# Editing a nanobody against a Mycolicibacterium leucine-rich repeat protein

The target is a leucine-rich repeat domain-containing protein from Mycolicibacterium.

Target sequence: MEREITDLEFLRFFPKLKRFTCDMFYLKSLDGLRHLDACTELRIYKSPTRMSVQVVGELDKLEYLMLDGQTRDLSALESLPNLTTLSLGSARKLPGLDFLPRSLRSFTMNLGSITDISAIADTALETLAFFKVSGLADLSPISHLTSLRALRLHHLKEVANLPDMSALTQLTELVIDDLKKLSDTRPVLTAPNLTELAVTNLANIDPQAWEATWKTWIAQGRRPFWDQ

Starting nanobody, numbered sequentially: QVKLEESGGGSVQAGGSLRLSCAASGHILRYYDMGWFRQVPGKEREGVARILRFNDFRWYADSVRDRFTISQDNAKNTVYLQMNSLKLEDTAIYYCTLGNSYDLEDFDEPDVWGQGTQVTVSS

Predicted starting complex, target first:
């Protein structure tokens, strides 16, 4: 006799669990997560069932959250007092990022789609990463992230322009990978304290802009950067 | 130039736990990330877990997601692998690795490999 796990109410027997990974194909509800009184790390992998994440907002000690494919009731995350790290996987057609809590310091989005990231401008993010995110073209809200220390931009088919980084005085690390519409890398020079730069797999770069970027970068006494 | 030094391997009964450590020495570019691969005898090396240094993003092979936990101490250039509920199938040489991560949900070929540490799980 085979038994399928369809809810998380068994967690009532494990209230001191600090870390939980949810990767259950037949799961119908996340509500049993409320039993995790001590949880600081939660990882919810994709399930065929579209489930509400409303209960996640009750996990007051949560510091690290990974959500793969679950987007119902994301507004519950806004009030989380200790969440510092959020990763969203395969979050399709997100209308925006207004659900990001004030405590957040690291945000990663992998796959899925969004066009409007303006809400990040009100955050104190220290790290930001976008990997294979459809529809994202306007990176100008990044210009307001004065706490940003590291930025990674990977496989963003619609990005044609890098943001102005002149206010990003804490930014020391930048990775730009496979931005097919990007032709001008000179905006990286606006980041006053950038020390680690990787620029790879750029198909449409203007050779004169690339040369000007490289020569200016070296003339500023910065480390040579890797290029594809 | 960069050297990876694993420790913590050994023998344990099924259901037991082990913790692996890996310290990196030398210059490490901040956008390089640490991880773990393993090689079961007679098979190709396969990814186990990885962690992005800059934001603590963690990814695991399907077979270990609920049992293994990767963590890091960036001040010491050290990564850890906590292995719980060990199974006979987890018997392998475990390698600490260093490399770039250009796809979050795949185990890209690493640039640097440690010497490896044996983990043996017995019934």
């Amino acid at each position: 006799m085979e038994r399928e796990i369809t809810d998380l109410e068994f967690l009532r027997f494990f209230p001191k669990l600090k870390r939980f990974t949810c990767d259950m194909f037949y799961l119908k509800s996340l509500d049993g997560l409320r039993h995790l009184d001590a949880c600081t790390e939660l990882r919810i992998y994709k399930s065929p069932t579209r489930m509400s994440v409303q209960v996640v907002g009750e996990l007051d000690k949560l510091e690290y959250l990974m959500l793969d494919g679950q987007t119902r009731d994301l507004s519950a995350l806004e009030s989380l007092p200790n969440l510092t790290t959020l990763s969203l996987g395969s979050a399709r057609k997100l209308p925006g990022l207004d659900f990001l809590p004030r405590s957040l310091r690291s945000f990663t989005m992998n796959l899925g789609s969004i066009t409007d990231i303006s809400a990040i401008a009100d955050t104190a993010l220290e790290t930001l990463a976008f990997f294979k995110v459809s529809g994202l073209a306007d990176l100008s809200p990044i210009s307001h992230l004065t706490s940003l220390r590291a930025l990674r931009l990977h496989h963003l088919k619609e990005v044609a322009n890098l943001p102005d980084m002149s206010a990003l005085t804490q930014l020391t690390e930048l990775v730009i990978d496979d931005l097919k519409k990007l032709s001008d890398t000179r905006p990286v020079l606006t980041a006053p304290n950038l020390t680690e730069l990787a620029v790879t797999n750029l198909a449409n770069i203007d050779p004169q802009a690339w040369e000007a970027t490289w020569k200016t970068w070296i003339a500023q006494g910065r480390r040579p950067f890797w290029d594809q | 130039q960069v050297k990876l030094e694993e420790s913590g391997g050994g023998s344990v009964q099924a259901g037991g736990s082990l913790r692996l450590s890996c310290a990196a020495s030398g210059h490490i570019l901040r956008y390089y990330d640490m991880g773990w691969f393993r090689q079961v005898p007679g098979k190709e090396r396969e990814g186990v877990a990885r962690i992005l240094r800059f934001n603590d993003f963690r990814w695991y092979a399907d077979s270990v997601r609920d049992r293994f936990t990767i963590s890091q101490d960036n001040a010491k250039n050290t990564v850890y692998l906590q292995m719980n509920s060990l199974k006979l199938e987890d018997t392998a040489i475990y390698y600490c690795t260093l490399g770039n991560s250009y796809d979050l949900e795949d185990f890209d070929e690493p640039d640097v490999w440690g010497q490896g540490t044996q983990v043996t799980v017995s019934s």

All structures and binding effects here are model predictions, and experiments might show otherwise.

## Phe54Val and Tyr102Lys

The binder's Phe54, in CDR2, rests against target Thr127, Ala129, Ala150 and Arg152. Its Tyr102, in CDR3, lies on target His154 and Asp177. After Phe54Val and Tyr102Lys, the predicted interface is far less stable. No reliable pose emerges, plausibly because valine cannot cover the same surface, though lysine may contribute.

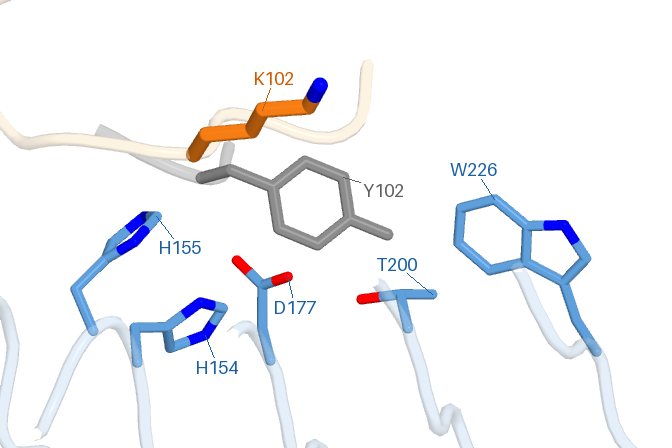
Tyr102Lys near target His154, His155 and Asp177, with the old side chain gray, the new one orange and target residues blue. Dashes in these pictures mark polar contacts in a single prediction; the text counts only contacts that most of the models share.

## Asn55Asp and Arg58Ile

In CDR2, Asn55 hydrogen-bonds to target Thr108, and Arg58 forms a salt bridge with target Glu41. Put simply, Asn55Asp with Arg58Ile is predicted to make the binder stick much less tightly. Its placement becomes uncertain. Isoleucine cannot form the salt bridge and aspartate cannot donate a hydrogen bond, so either could be responsible.

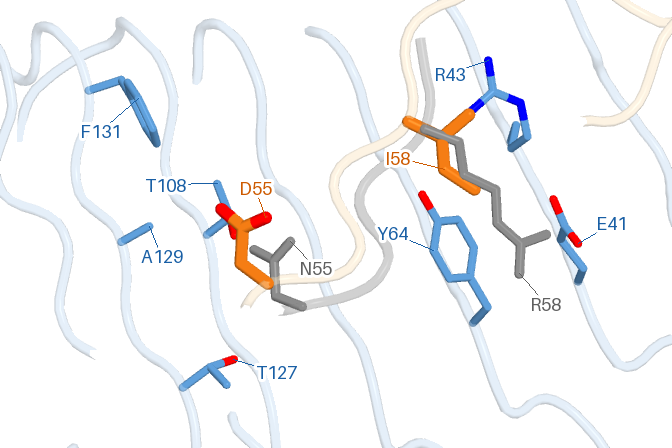
Asn55Asp and Arg58Ile with target Glu41, Arg43 and Thr108.

## Asp56Tyr and Phe57Arg

The binder's Asp56 only grazes target Tyr64, while Phe57 sits against target Ser87. Once Asp56Tyr and Phe57Arg are introduced, the candidate is expected to be a far weaker binder. There is no trustworthy complex to inspect, but added bulk and altered charge may disturb CDR2.

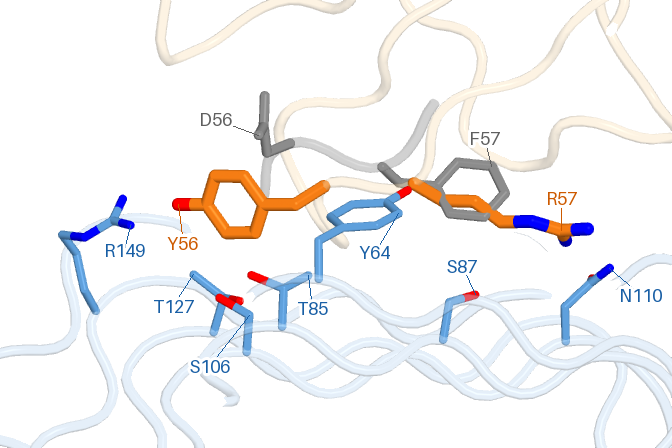
Asp56Tyr and Phe57Arg near target Tyr64 and Ser87.

## Tyr31Phe and Asn100Arg

Tyr31, in CDR1, covers target Val175 and Ala198, and its backbone hydrogen-bonds to target Arg152. Asn100, in CDR3, has no lasting contact. For Tyr31Phe with Asn100Arg, predicted binding is up, and this candidate becomes the working design.

Phe31 keeps the packing without the backbone bond, and Arg100 just brushes target Thr200. The hydroxyl appears dispensable on this nonpolar patch, but the contacts do not explain the gain.

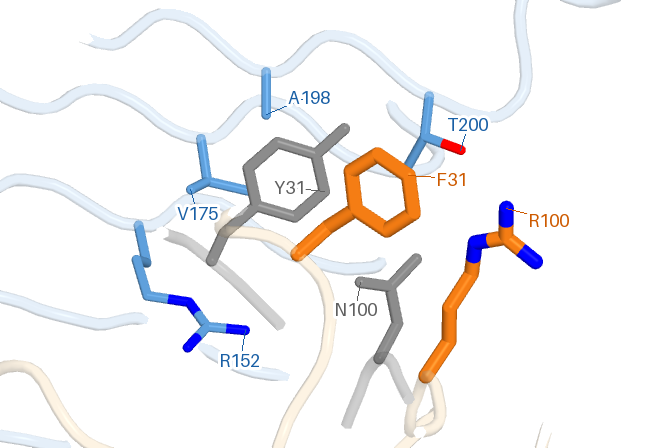
Tyr31Phe and Asn100Arg with target Arg152, Val175, Ala198 and Thr200.

## Asp56Pro and Glu105Arg

The binder's Asp56 skims target Tyr64, and Glu105, in CDR3, lightly touches target Asn110 and Leu111. With Asp56Pro and Glu105Arg, the modelled interface is much less stable, and no dependable pose remains. Such faint contacts explain little, although proline may distort the loop.

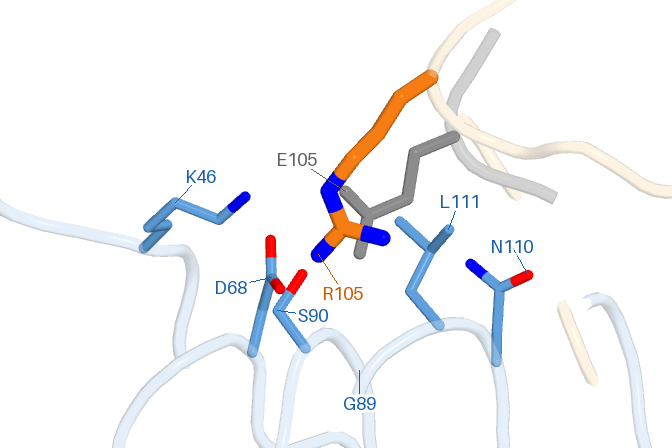
Glu105Arg near target Lys46, Asp68, Asn110 and Leu111.

## Asp103Trp and Glu105Tyr

These CDR3 acids make only slight contact, Asp103 with target Lys132 and Glu105 with target Asn110 and Leu111. Asp103Trp with Glu105Tyr is predicted to loosen the binder's grip greatly.

Trp103 reaches target Met66, Gly89 and Asn110, while Tyr105 finds no steady partner. The binder's Arg58 also ends up near target Arg43. That repulsion, or the loss of the acids, may outweigh the new packing.

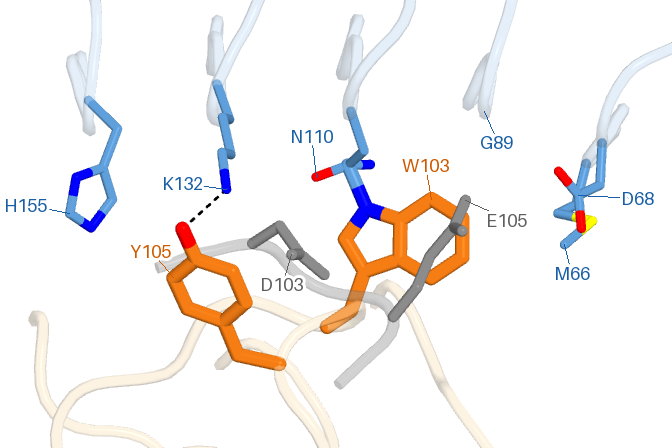
Asp103Trp and Glu105Tyr with target Met66, Gly89, Asn110 and Lys132.

## Leu29Gly and Trp59Met

Leu29, in CDR1, grazes target Trp226 and Gln228, and Trp59, in CDR2, currently has no steady contact. With Leu29Gly and Trp59Met in place, the nanobody is a much weaker predicted binder, with no settled position. The contacts offer no explanation, but these side chains may support their own loops.

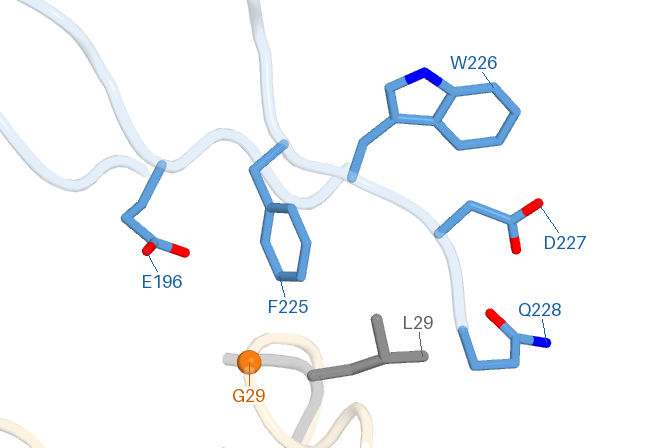
Leu29Gly near target Glu196, Trp226 and Gln228.

## Arg30Ser and Tyr102Thr

The binder's Arg30 forms a salt bridge with target Glu173 and leans on target Glu196. Its Tyr102 now has little contact with target His155. The call for Arg30Ser with Tyr102Thr is that computed binding goes up, so both edits join the working design.

Ser30 hydrogen-bonds to both glutamates, and its backbone bonds to target Arg152 and Glu196. Thr102 makes a backbone hydrogen bond with target His155. Smaller side chains may let both loops approach more closely, though neither edit is tested alone.

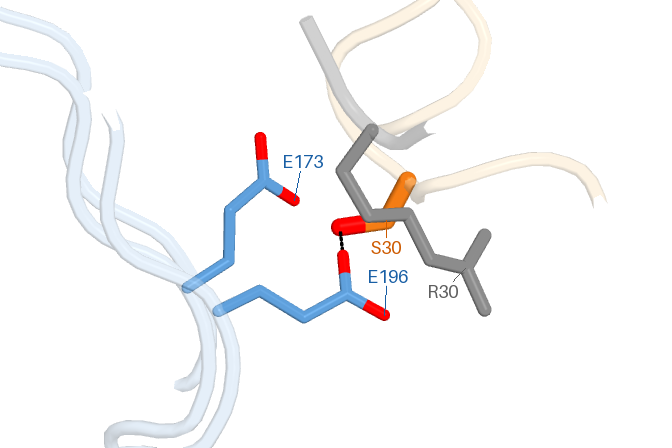
Arg30Ser with target Glu173 and Glu196.

## Leu29Tyr and Phe54Pro

The binder's Leu29 now rests on target Glu196. Phe54 still covers its patch around target Ala129, with a backbone hydrogen bond to target Arg149. After Leu29Tyr and Phe54Pro, the predicted interface is far less stable and cannot be placed reliably. Proline removes both the aromatic ring and the backbone NH, a likely cost, while tyrosine's part is unknown.

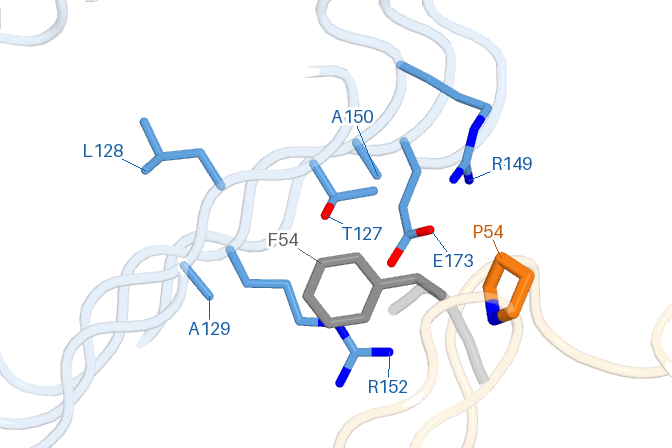
Phe54Pro near target Thr127, Ala129, Arg149 and Arg152.

## Phe31Trp and Leu52Tyr

The binder's Phe31 lies against target Val175, Glu196 and Ala198, while Leu52, in CDR2, brushes target Arg152. In short, Phe31Trp with Leu52Tyr is expected to make the binder stick far less tightly.

Trp31 adds contact with target Leu197 and a backbone bond to target Arg152, which Tyr52 also leans on. Elsewhere, the binder's Trp59 loses its packing on target Tyr45. The larger rings may shift the nanobody, so new local contacts need not improve the overall fit.

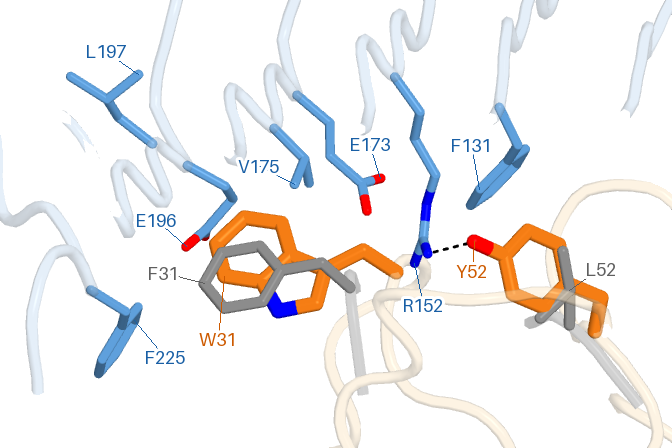
Phe31Trp and Leu52Tyr with target Arg152, Val175, Glu196 and Leu197.

## Tyr32Asp and Ser101Asn

Tyr32, in CDR1, skims target Phe225, and Ser101, in CDR3, skims target Phe131, Arg152 and His154. Once Tyr32Asp and Ser101Asn are introduced, the candidate becomes a far weaker binder in the model. No convincing pose results, and these light contacts do not reveal why.

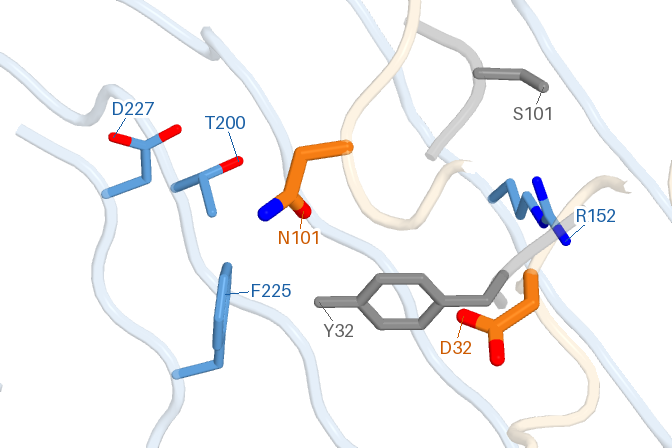
Tyr32Asp and Ser101Asn near target Arg152, Phe225 and Asp227.

## Leu29Ile and Phe54Tyr

The binder's Leu29 touches target Glu196, and Phe54 spans target Thr127, Ala129, Ala150 and Arg152. For Leu29Ile with Phe54Tyr, predicted binding is down.

Ile29 contacts target Phe225 instead. Tyr54 retains most of the old contacts but loses target Ala129. Its hydroxyl may fit poorly on this partly nonpolar surface, although isoleucine could share the cost.

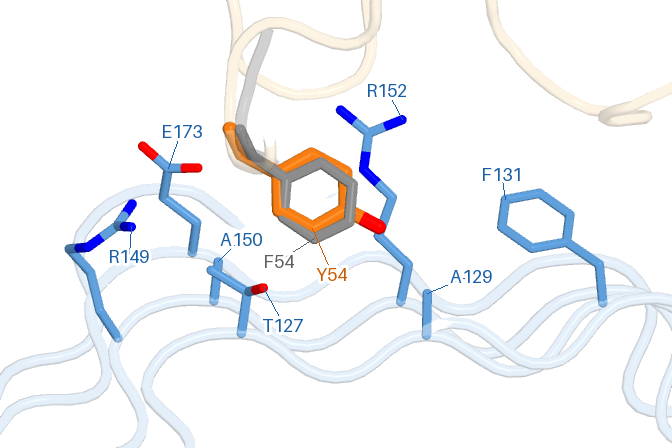
Phe54Tyr with target Thr127, Ala129, Ala150 and Arg152.

## Leu29Arg and Phe31Gln

Both binder residues touch target Glu196, and Phe31 also covers target Val175 and Ala198. After Leu29Arg and Phe31Gln, the interface is plausibly more stable in the model, and this becomes the working design.

Arg29 lies along target Phe225 and hydrogen-bonds to the backbones of target Leu197 and Phe225. Gln31 still packs against Val175 and Ala198, so a ring seems unnecessary there. The binder's His27 gains a hydrogen bond to target Glu196, and Leu52 meets target Phe131. Arginine's reach toward backbone oxygens may help, but the credit belongs to the pair.

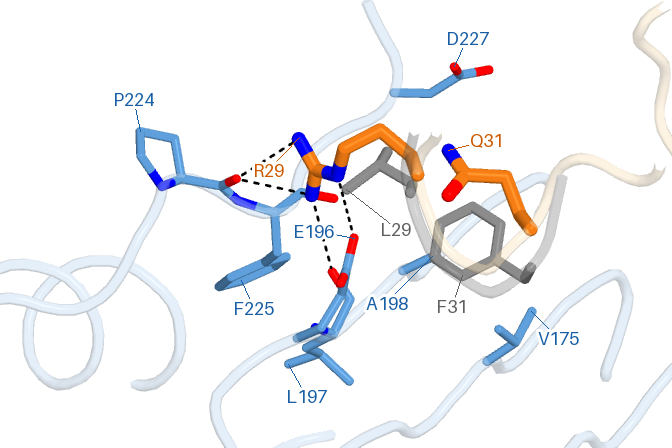
Leu29Arg and Phe31Gln with target Val175, Leu197, Ala198 and Phe225.

## Ser30Arg and Asn55Gly

The binder's Ser30 hydrogen-bonds to target Arg152, Glu173 and Glu196, and Asn55 to target Thr108. Put simply, Ser30Arg with Asn55Gly is predicted to make the binder stick much less tightly, leaving its pose uncertain. Earlier designs accommodated Arg30, so suspicion falls on the lost Asn55 bond, or on arginine now sitting beside Arg29.

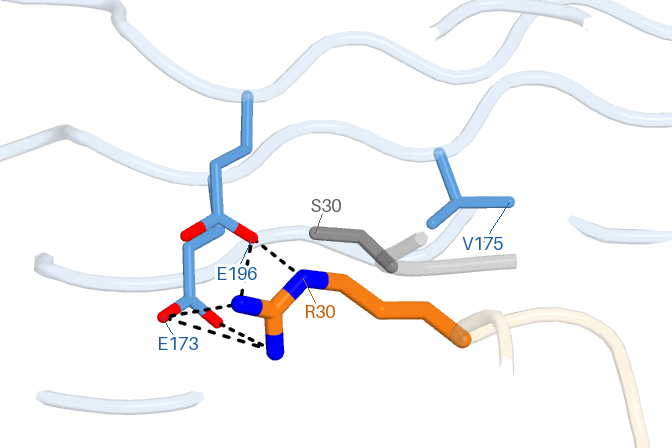
Ser30Arg with target Glu173, Val175 and Glu196.

## Asp33Pro and Leu52Val

Asp33, in CDR1, forms a salt bridge with target Arg152, and Leu52 rests on target Phe131. With Asp33Pro and Leu52Val introduced, the nanobody is a far weaker predicted binder, without a reliable pose. Proline removes the charge pairing and valine has less reach, and either could matter.

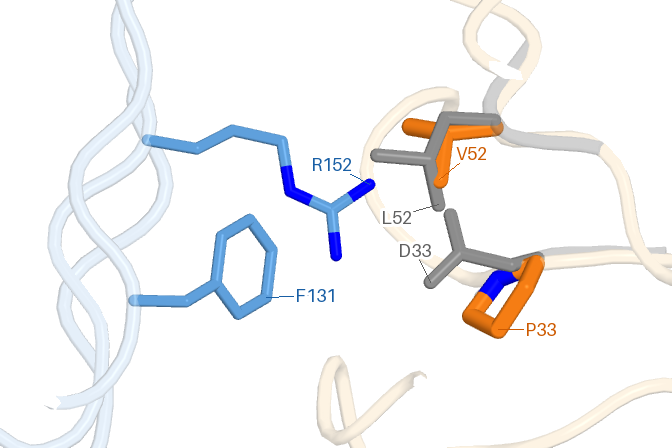
Asp33Pro and Leu52Val near target Phe131 and Arg152.

## The resulting design

The best design carries Leu29Arg, Arg30Ser, Tyr31Gln, Asn100Arg and Tyr102Thr. Its predicted binding is far better than that of the starting nanobody, and its interface is modelled with confidence.

Final sequence: QVKLEESGGGSVQAGGSLRLSCAASGHIRSQYDMGWFRQVPGKEREGVARILRFNDFRWYADSVRDRFTISQDNAKNTVYLQMNSLKLEDTAIYYCTLGRSTDLEDFDEPDVWGQGTQVTVSS

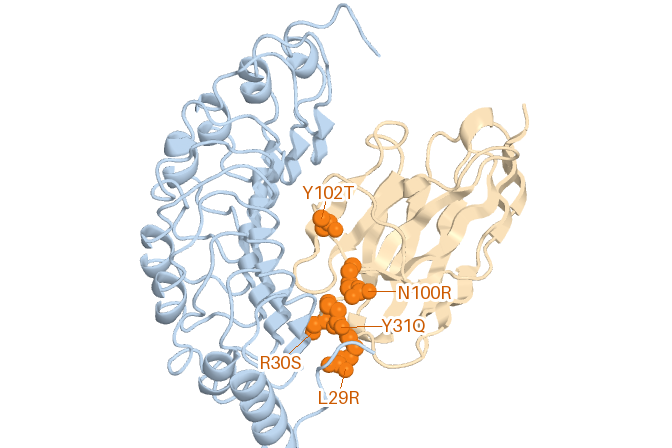
The whole complex, with the target pale blue, the binder pale orange and side chains that differ from the start as orange spheres.

## What this target wants from a binder

In CDR1, the predictions favor a long hydrogen-bond donor at position 29, reaching the backbone of target Leu197 and Phe225. They favor a small polar residue at 30, beside target Glu173 and Glu196, and an acid at 33 for target Arg152. Position 31 needs to cover target Val175 and Ala198, which glutamine can do.

In CDR2, they favor keeping Phe54 on the patch around target Ala129, Leu52 on target Phe131, Asn55 bonded to target Thr108, and Arg58 paired with target Glu41. In CDR3, the preferred design pairs Arg100 with target Asp227 and Glu105 with target Lys46, and sets a compact Thr102 against target His155.

The predictions discourage loop prolines and glycines, replacing Phe54, and adding bulky rings at 31 and 52 or at 103 and 105. Every edit was tested with a partner, so these preferences are firmer for pairs than for single positions.